# A minibinder against ribonuclease P protein component 2

The binder covered a surface of ribonuclease P protein component 2, from Candidatus Bathyarchaeota, where helices ran beside strands and loops. It offered exposed hydrophobic side chains, threonines and several charged groups, notably arginines.

Target sequence, possibly one domain of the protein: MYAWFWGEKGVMVRVGRGKRRYLLFHLTTEGGRPEAWRVEKAVYEAYKKLFGVKGLSEAELAWISYEENSGFGILRCSHRAVARVRTALTLIDELDGRKARICTVRVSGTGKTLKKTLSQMKSS

Starting binder, 91 residues: MSEEEEIEKLEKELEEEGIYFENVDLDENSFKIIAYDLFDKIVQEDKSGSSLDYHSKFMEKAKKALKASSEEKIEFVREQLKKLIKVKKNQ

Computed backbone of the complex, before any changes:
């Protein structure tokens, strides 16, 4: 991202509109999947644990969607917080007393792209 | 391209996402940010590595490195960078 911005700095002004990023993520657990609200809570708490209330505010996190049946979800954050979001997702190693992991499947500047990606993955 | 040049390229990519490398001590918070972000990227690139067992093994090793010296933390991070380079080449 910085190299991207660097490459355009002298020629093109940075992209004022693309200050948000969407992350398509996938939850895997041992056994049954937790309810959506537990997953959302765990993500926000993991982020706050790592980066504090100030960090959480600066991340501009938004819970966009989560499908309990598949474990796929989409969240949005400031483009500056993507690495921190990845870190928070990785920190989560347990939900409801069972092993869990959440990984980033794709990062995009638009939610439309991720909804398309998710649709393609579900058809297989 | 040499391995060192590939590592430098990846470090620049991490800087784009808000992770900055400095030639200094790597404290626990900085280590967690860098190591966990790199792991997520590795799993994103390597579909075979998306298992609960892979995550558990990574977390066990990362927690051990978290208690280690700054030099050992840096070496752990460099190992993750090498893994990321390797999985990107296989794609």

Every structure and verdict on binding here came from computation, not measurement. Each design changed one residue of the incumbent, the best binder so far, and was compared with it.

## The second helix and the loop before it

At the start, the binder's second helix lay across the target's Phe51, Arg86, Thr87, Thr90 and Leu91, while its third reached Asp93 and the strands around Thr28 and Arg101.

Changing lysine 32 to leucine was expected to hurt badly. The lysine had only grazed the target's Leu50 and Thr87, and with leucine no reliable complex was predicted. Such faint contacts did not explain the loss.

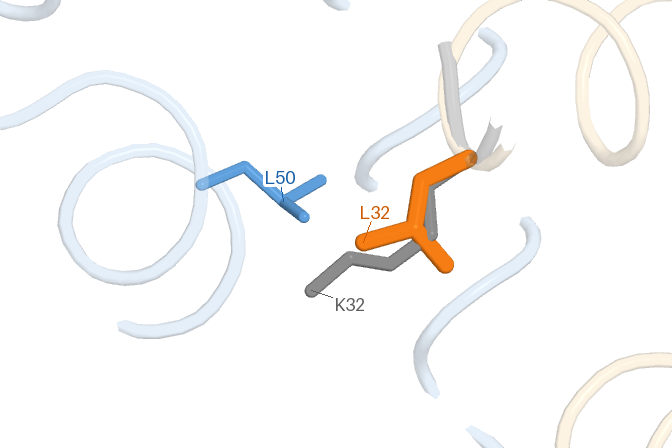
Lysine 32 to leucine near the target's Leu50, with the old side chain gray, the new one orange and target residues blue. The close-ups each come from a single predicted structure, whose polar contacts are dashed; a bond that most other predictions lack is treated as absent in the text.

Tyrosine 20 to glycine, in the loop, was expected to help, and this design became the incumbent. Neither residue made steady contact with the target. Glycine allows unusual backbone angles, so the loop may have settled more easily.

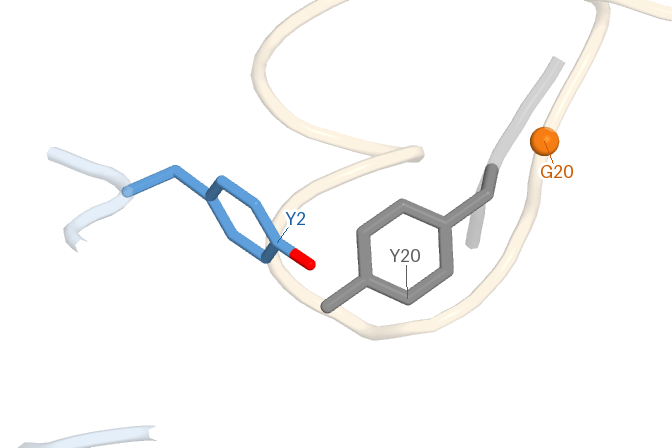
Tyrosine 20 to glycine, with the target's Tyr2.

With aspartate 40 changed to leucine, binding was expected to suffer greatly. The aspartate had formed a salt bridge with the target's Arg86 and hydrogen bonds to both the side chain and backbone of Thr104. Leucine could supply none of these, and no dependable binding arrangement emerged.

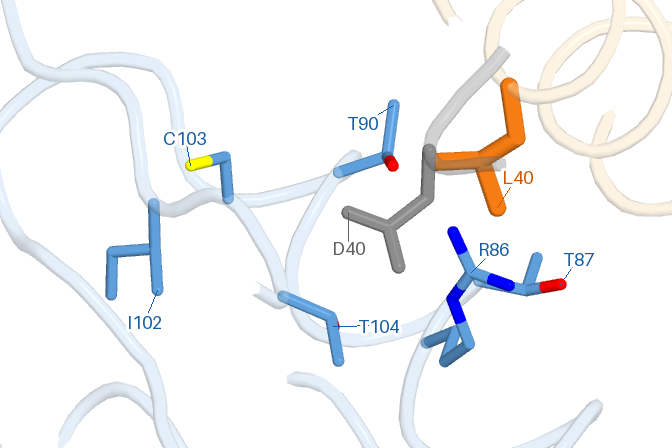
Aspartate 40 to leucine among target residues including Arg86 and Thr104.

Aspartate 40 to threonine was also expected to hurt severely, and again left the binder's placement uncertain. Threonine can form hydrogen bonds, but it is shorter and uncharged. Together the two replacements suggested that this site needed a carboxylate facing the target's Arg86.

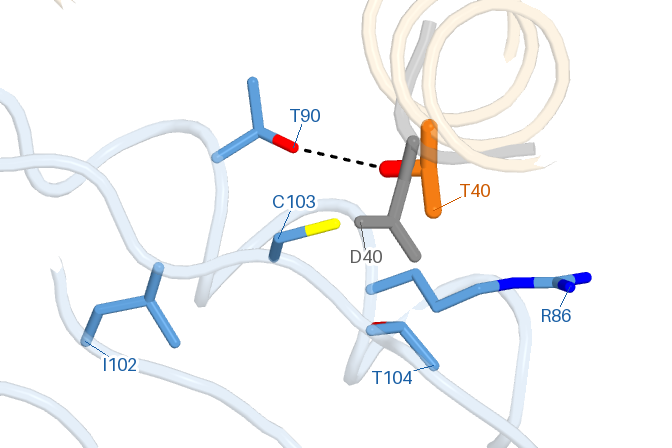
Aspartate 40 to threonine, with target residues including Arg86 and Thr104.

## Around the target's Thr90

Methionine 59 to lysine, in the third helix, was expected to do great harm. Methionine had lightly brushed the target's Thr90, Leu91 and Asp93, and the lysine design yielded no trustworthy complex. Although Asp93 offered an opposite charge, lysine may have been too costly to bury beside Leu91.

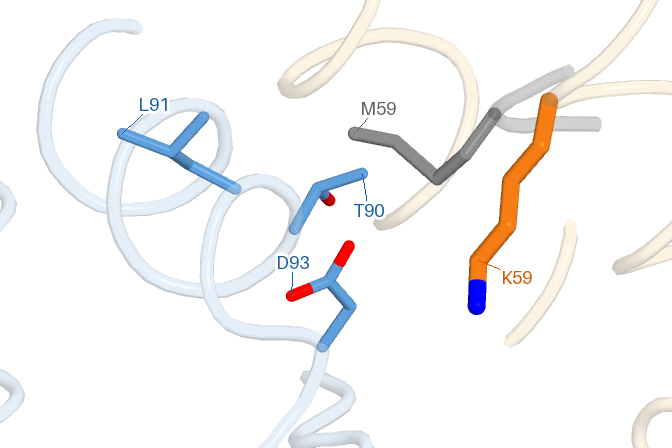
Methionine 59 to lysine, laid onto the earlier design's pose, with the target's Thr90, Leu91 and Asp93.

Changing tyrosine 36 to threonine, in the second helix, was expected to hurt considerably. Threonine still touched the target's Thr87, Thr90 and Leu91, and hydrogen-bonded to Thr87, but the backbone bond to Thr90 disappeared. The binder's Ile33 also lost its contacts with Phe51 and Thr87, despite some new packing elsewhere. The large ring probably filled space that threonine could not.

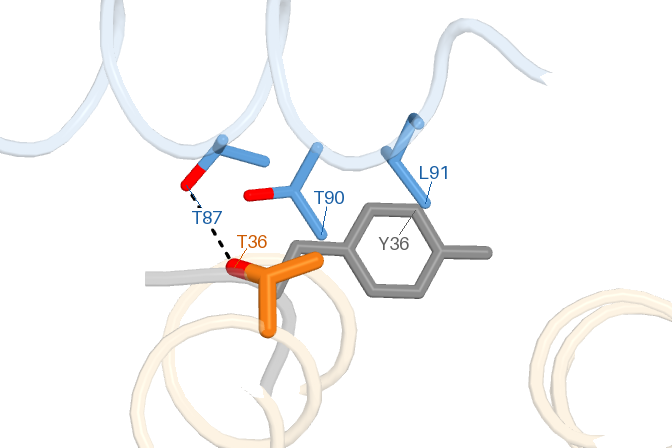
Tyrosine 36 to threonine against the target's Thr87, Thr90 and Leu91.

A large penalty was expected from phenylalanine 58 to arginine, in the third helix. Phenylalanine had just reached the target's Thr90, whereas arginine made no lasting contact. The backbone hydrogen bonds from the binder's Ile33 to Thr87 and Tyr36 to Thr90 were lost, hinting that the ring helped position the second helix.

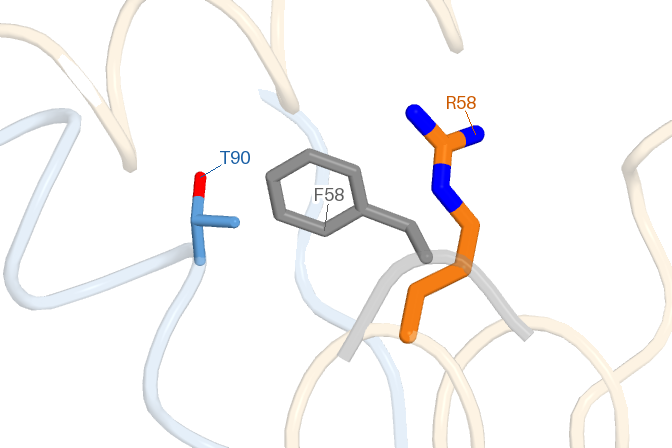
Phenylalanine 58 to arginine near the target's Thr90.

Phenylalanine 58 to leucine was likewise expected to hurt heavily. Leucine did not stay against the target, and the same two backbone bonds vanished, although the binder's Asp40 gained a salt bridge to Arg101. Hydrophobicity alone appeared insufficient, so the ring's size or shape probably mattered.

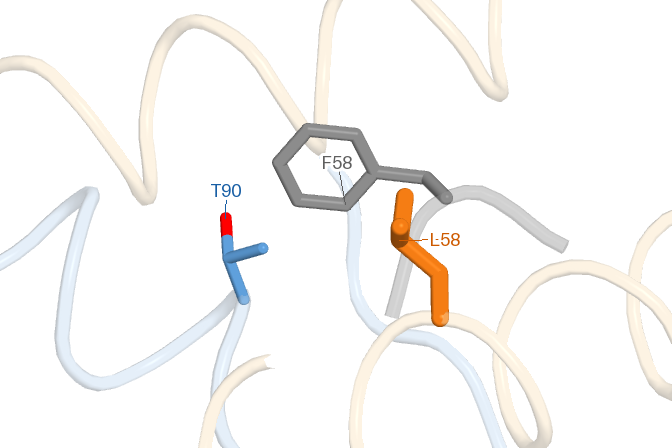
Phenylalanine 58 to leucine near the target's Thr90.

## The target's Arg86, Thr90 and Val105

Aspartate 37 to alanine, in the second helix, was expected to help, and it joined Gly20 in the incumbent. Aspartate had rested on the target's Ala83 and formed a salt bridge with Arg86. Alanine gave up the bridge and packed against both, while the binder's Phe58 settled onto Thr90 and Gln44 onto Thr104. With Asp40 already pairing with Arg86, a second acid may have been worth less than a small, helix-favoring residue.

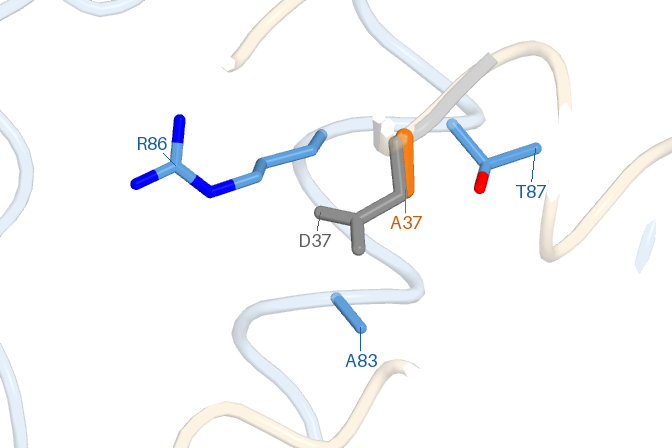
Aspartate 37 to alanine, with the target's Ala83, Arg86 and Thr87.

Changing phenylalanine 58 to lysine was expected to hurt greatly. The ring had now been packed against the target's Thr90, and without it no convincing complex formed in the model. A flexible, charged chain presumably could not provide the same support.

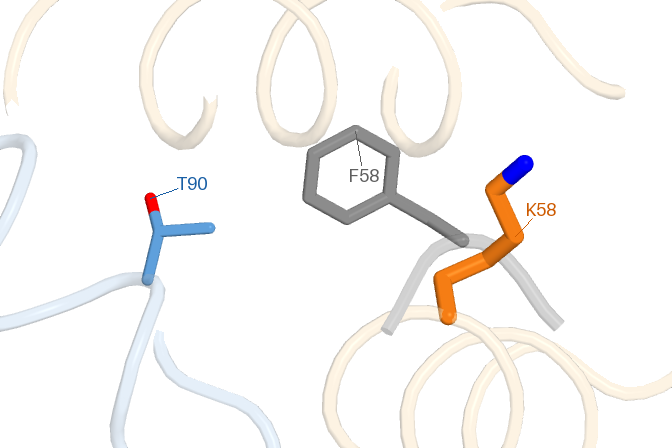
Phenylalanine 58 to lysine beside the target's Thr90.

Phenylalanine 58 to methionine was expected to hurt too, though less drastically. Contact with the target's Thr90 lapsed, as did the backbone bonds of the binder's Ile33 and Tyr36, while its residues 17 to 19 gained contacts with Ala83 and Arg84. All four replacements were consistent with a need for aromatic bulk here.

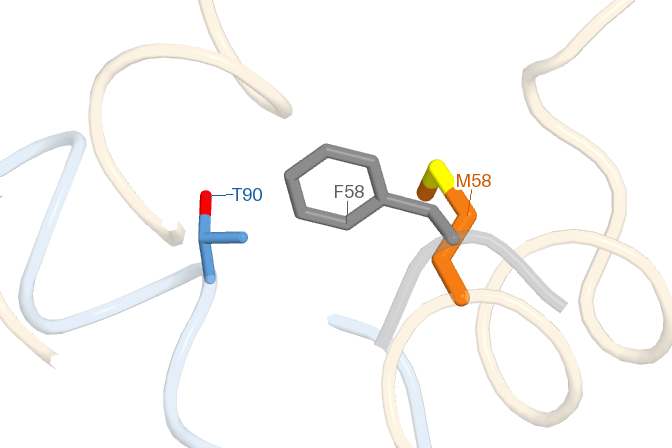
Phenylalanine 58 to methionine beside the target's Thr90.

Glutamine 44 to methionine, in the second helix, was expected to make no real difference, so the incumbent stayed. Glutamine had hydrogen-bonded to the target's Arg86 and lain against Thr104 and Val105. Methionine packed against all three, apparently making up for the lost bond.

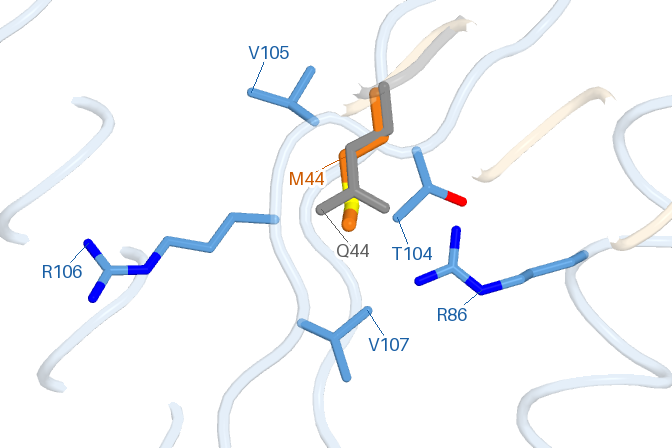
Glutamine 44 to methionine among target residues including Arg86, Thr104 and Val105.

## The binder's first helix, loop and third helix

Glycine 18 to lysine, in the loop, was expected to hurt. Glycine had skimmed the target's Ala83, but lysine found no steady partner and the binder sat differently. The loop may have needed glycine's flexibility or lack of bulk.

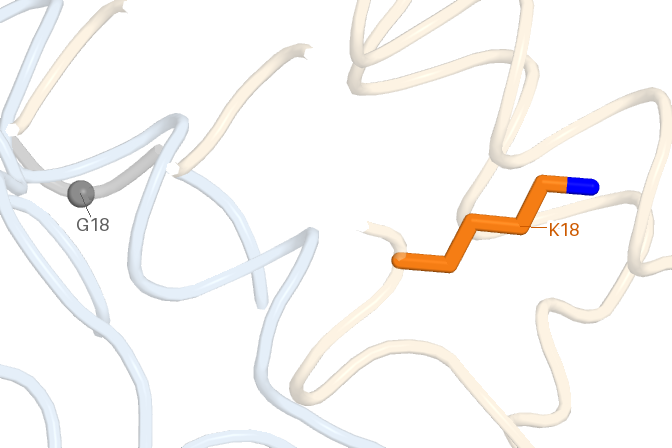
Glycine 18 to lysine, with the old binder laid onto the new pose and no target residue close enough to draw.

For leucine 52 to asparagine, in the third helix, the expected harm was severe. Leucine had nestled among the target's Thr28, Thr29, Glu30, Lys99, Ala100 and Arg101, and asparagine gave no reliable placement. Even charged residues have nonpolar stems, and these probably helped form a seat better suited to leucine than to a polar amide.

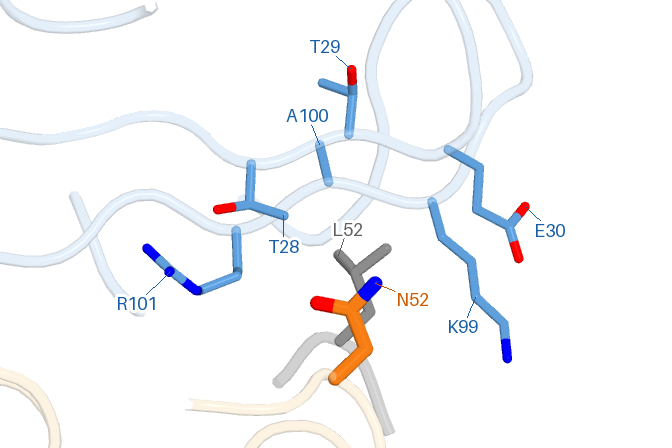
Leucine 52 to asparagine, laid onto the earlier design's pose, with the target's Thr28 to Glu30 and Lys99 to Arg101.

Changing glutamate 11 to lysine, in the first helix, was expected to help and was carried forward. Neither side chain held any steady target contact. The binder's Glu17 and Ile19 came to rest on the target's Ala83 and Gly18 made a backbone hydrogen bond to Arg84, while Ile33 and Tyr36 lost their backbone bonds. The same shifts had accompanied the unfavorable methionine at 58, so they alone did not explain the gain.

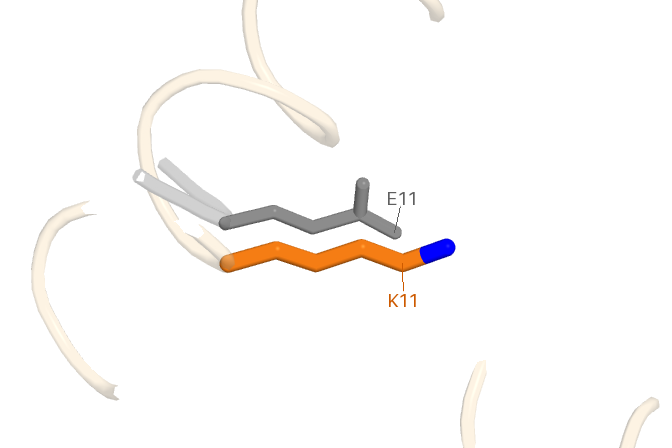
Glutamate 11 to lysine, with the old binder laid onto the new pose and no target residue close enough to draw.

Methionine 59 to lysine, tried on this incumbent, was again expected to hurt badly. Methionine had now been packed on the target's Leu91 and Asp93, and lysine once more left no credible complex. The repeat supported a preference for an uncharged, hydrophobic chain here.

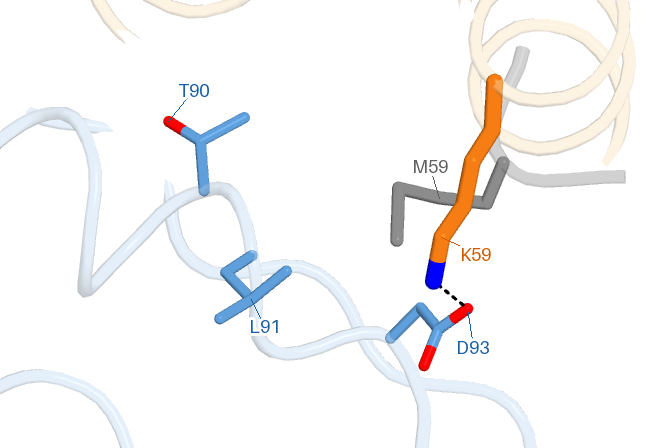
Methionine 59 to lysine, with the target's Thr90, Leu91 and Asp93.

## The whole interface

The best design carried glutamate 11 to lysine, tyrosine 20 to glycine and aspartate 37 to alanine. It was predicted to bind far better than the start, with a confidently modelled interface.

Its sequence: MSEEEEIEKLKKELEEEGIGFENVDLDENSFKIIAYALFDKIVQEDKSGSSLDYHSKFMEKAKKALKASSEEKIEFVREQLKKLIKVKKNQ

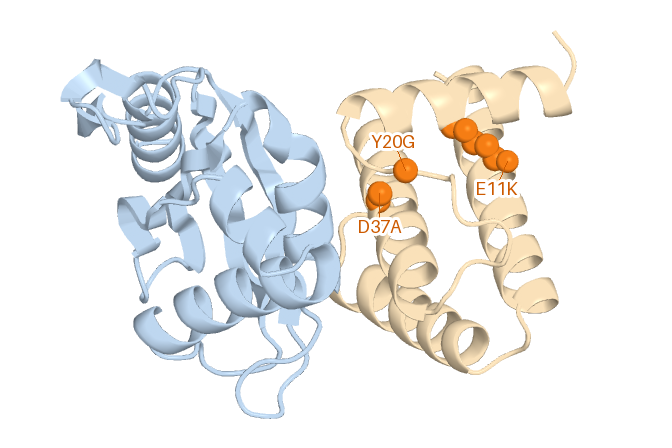
The final complex, with the target pale blue, the binder pale orange and the changed side chains as orange spheres.

The predictions favored a binder with an acid at 40 facing the target's Arg86, and hydrophobic packing from Tyr36 on Thr90 and Leu91, Met59 on Leu91, and Leu52 against the strands. They also favored keeping Phe58 and Lys32, despite their modest contacts, along with Gly18. The binder's Ile33, on Leu50 and Phe51, and its His55 and Lys63, at Asp93, contributed contacts but went untested.

Alanine was preferred at 37, glycine at 20 and lysine at 11, while 44 accepted glutamine or methionine. The changes predicted to be worth avoiding were removing the charge at 40, replacing the rings at 36 and 58, and putting polar or charged side chains at 52 or 59.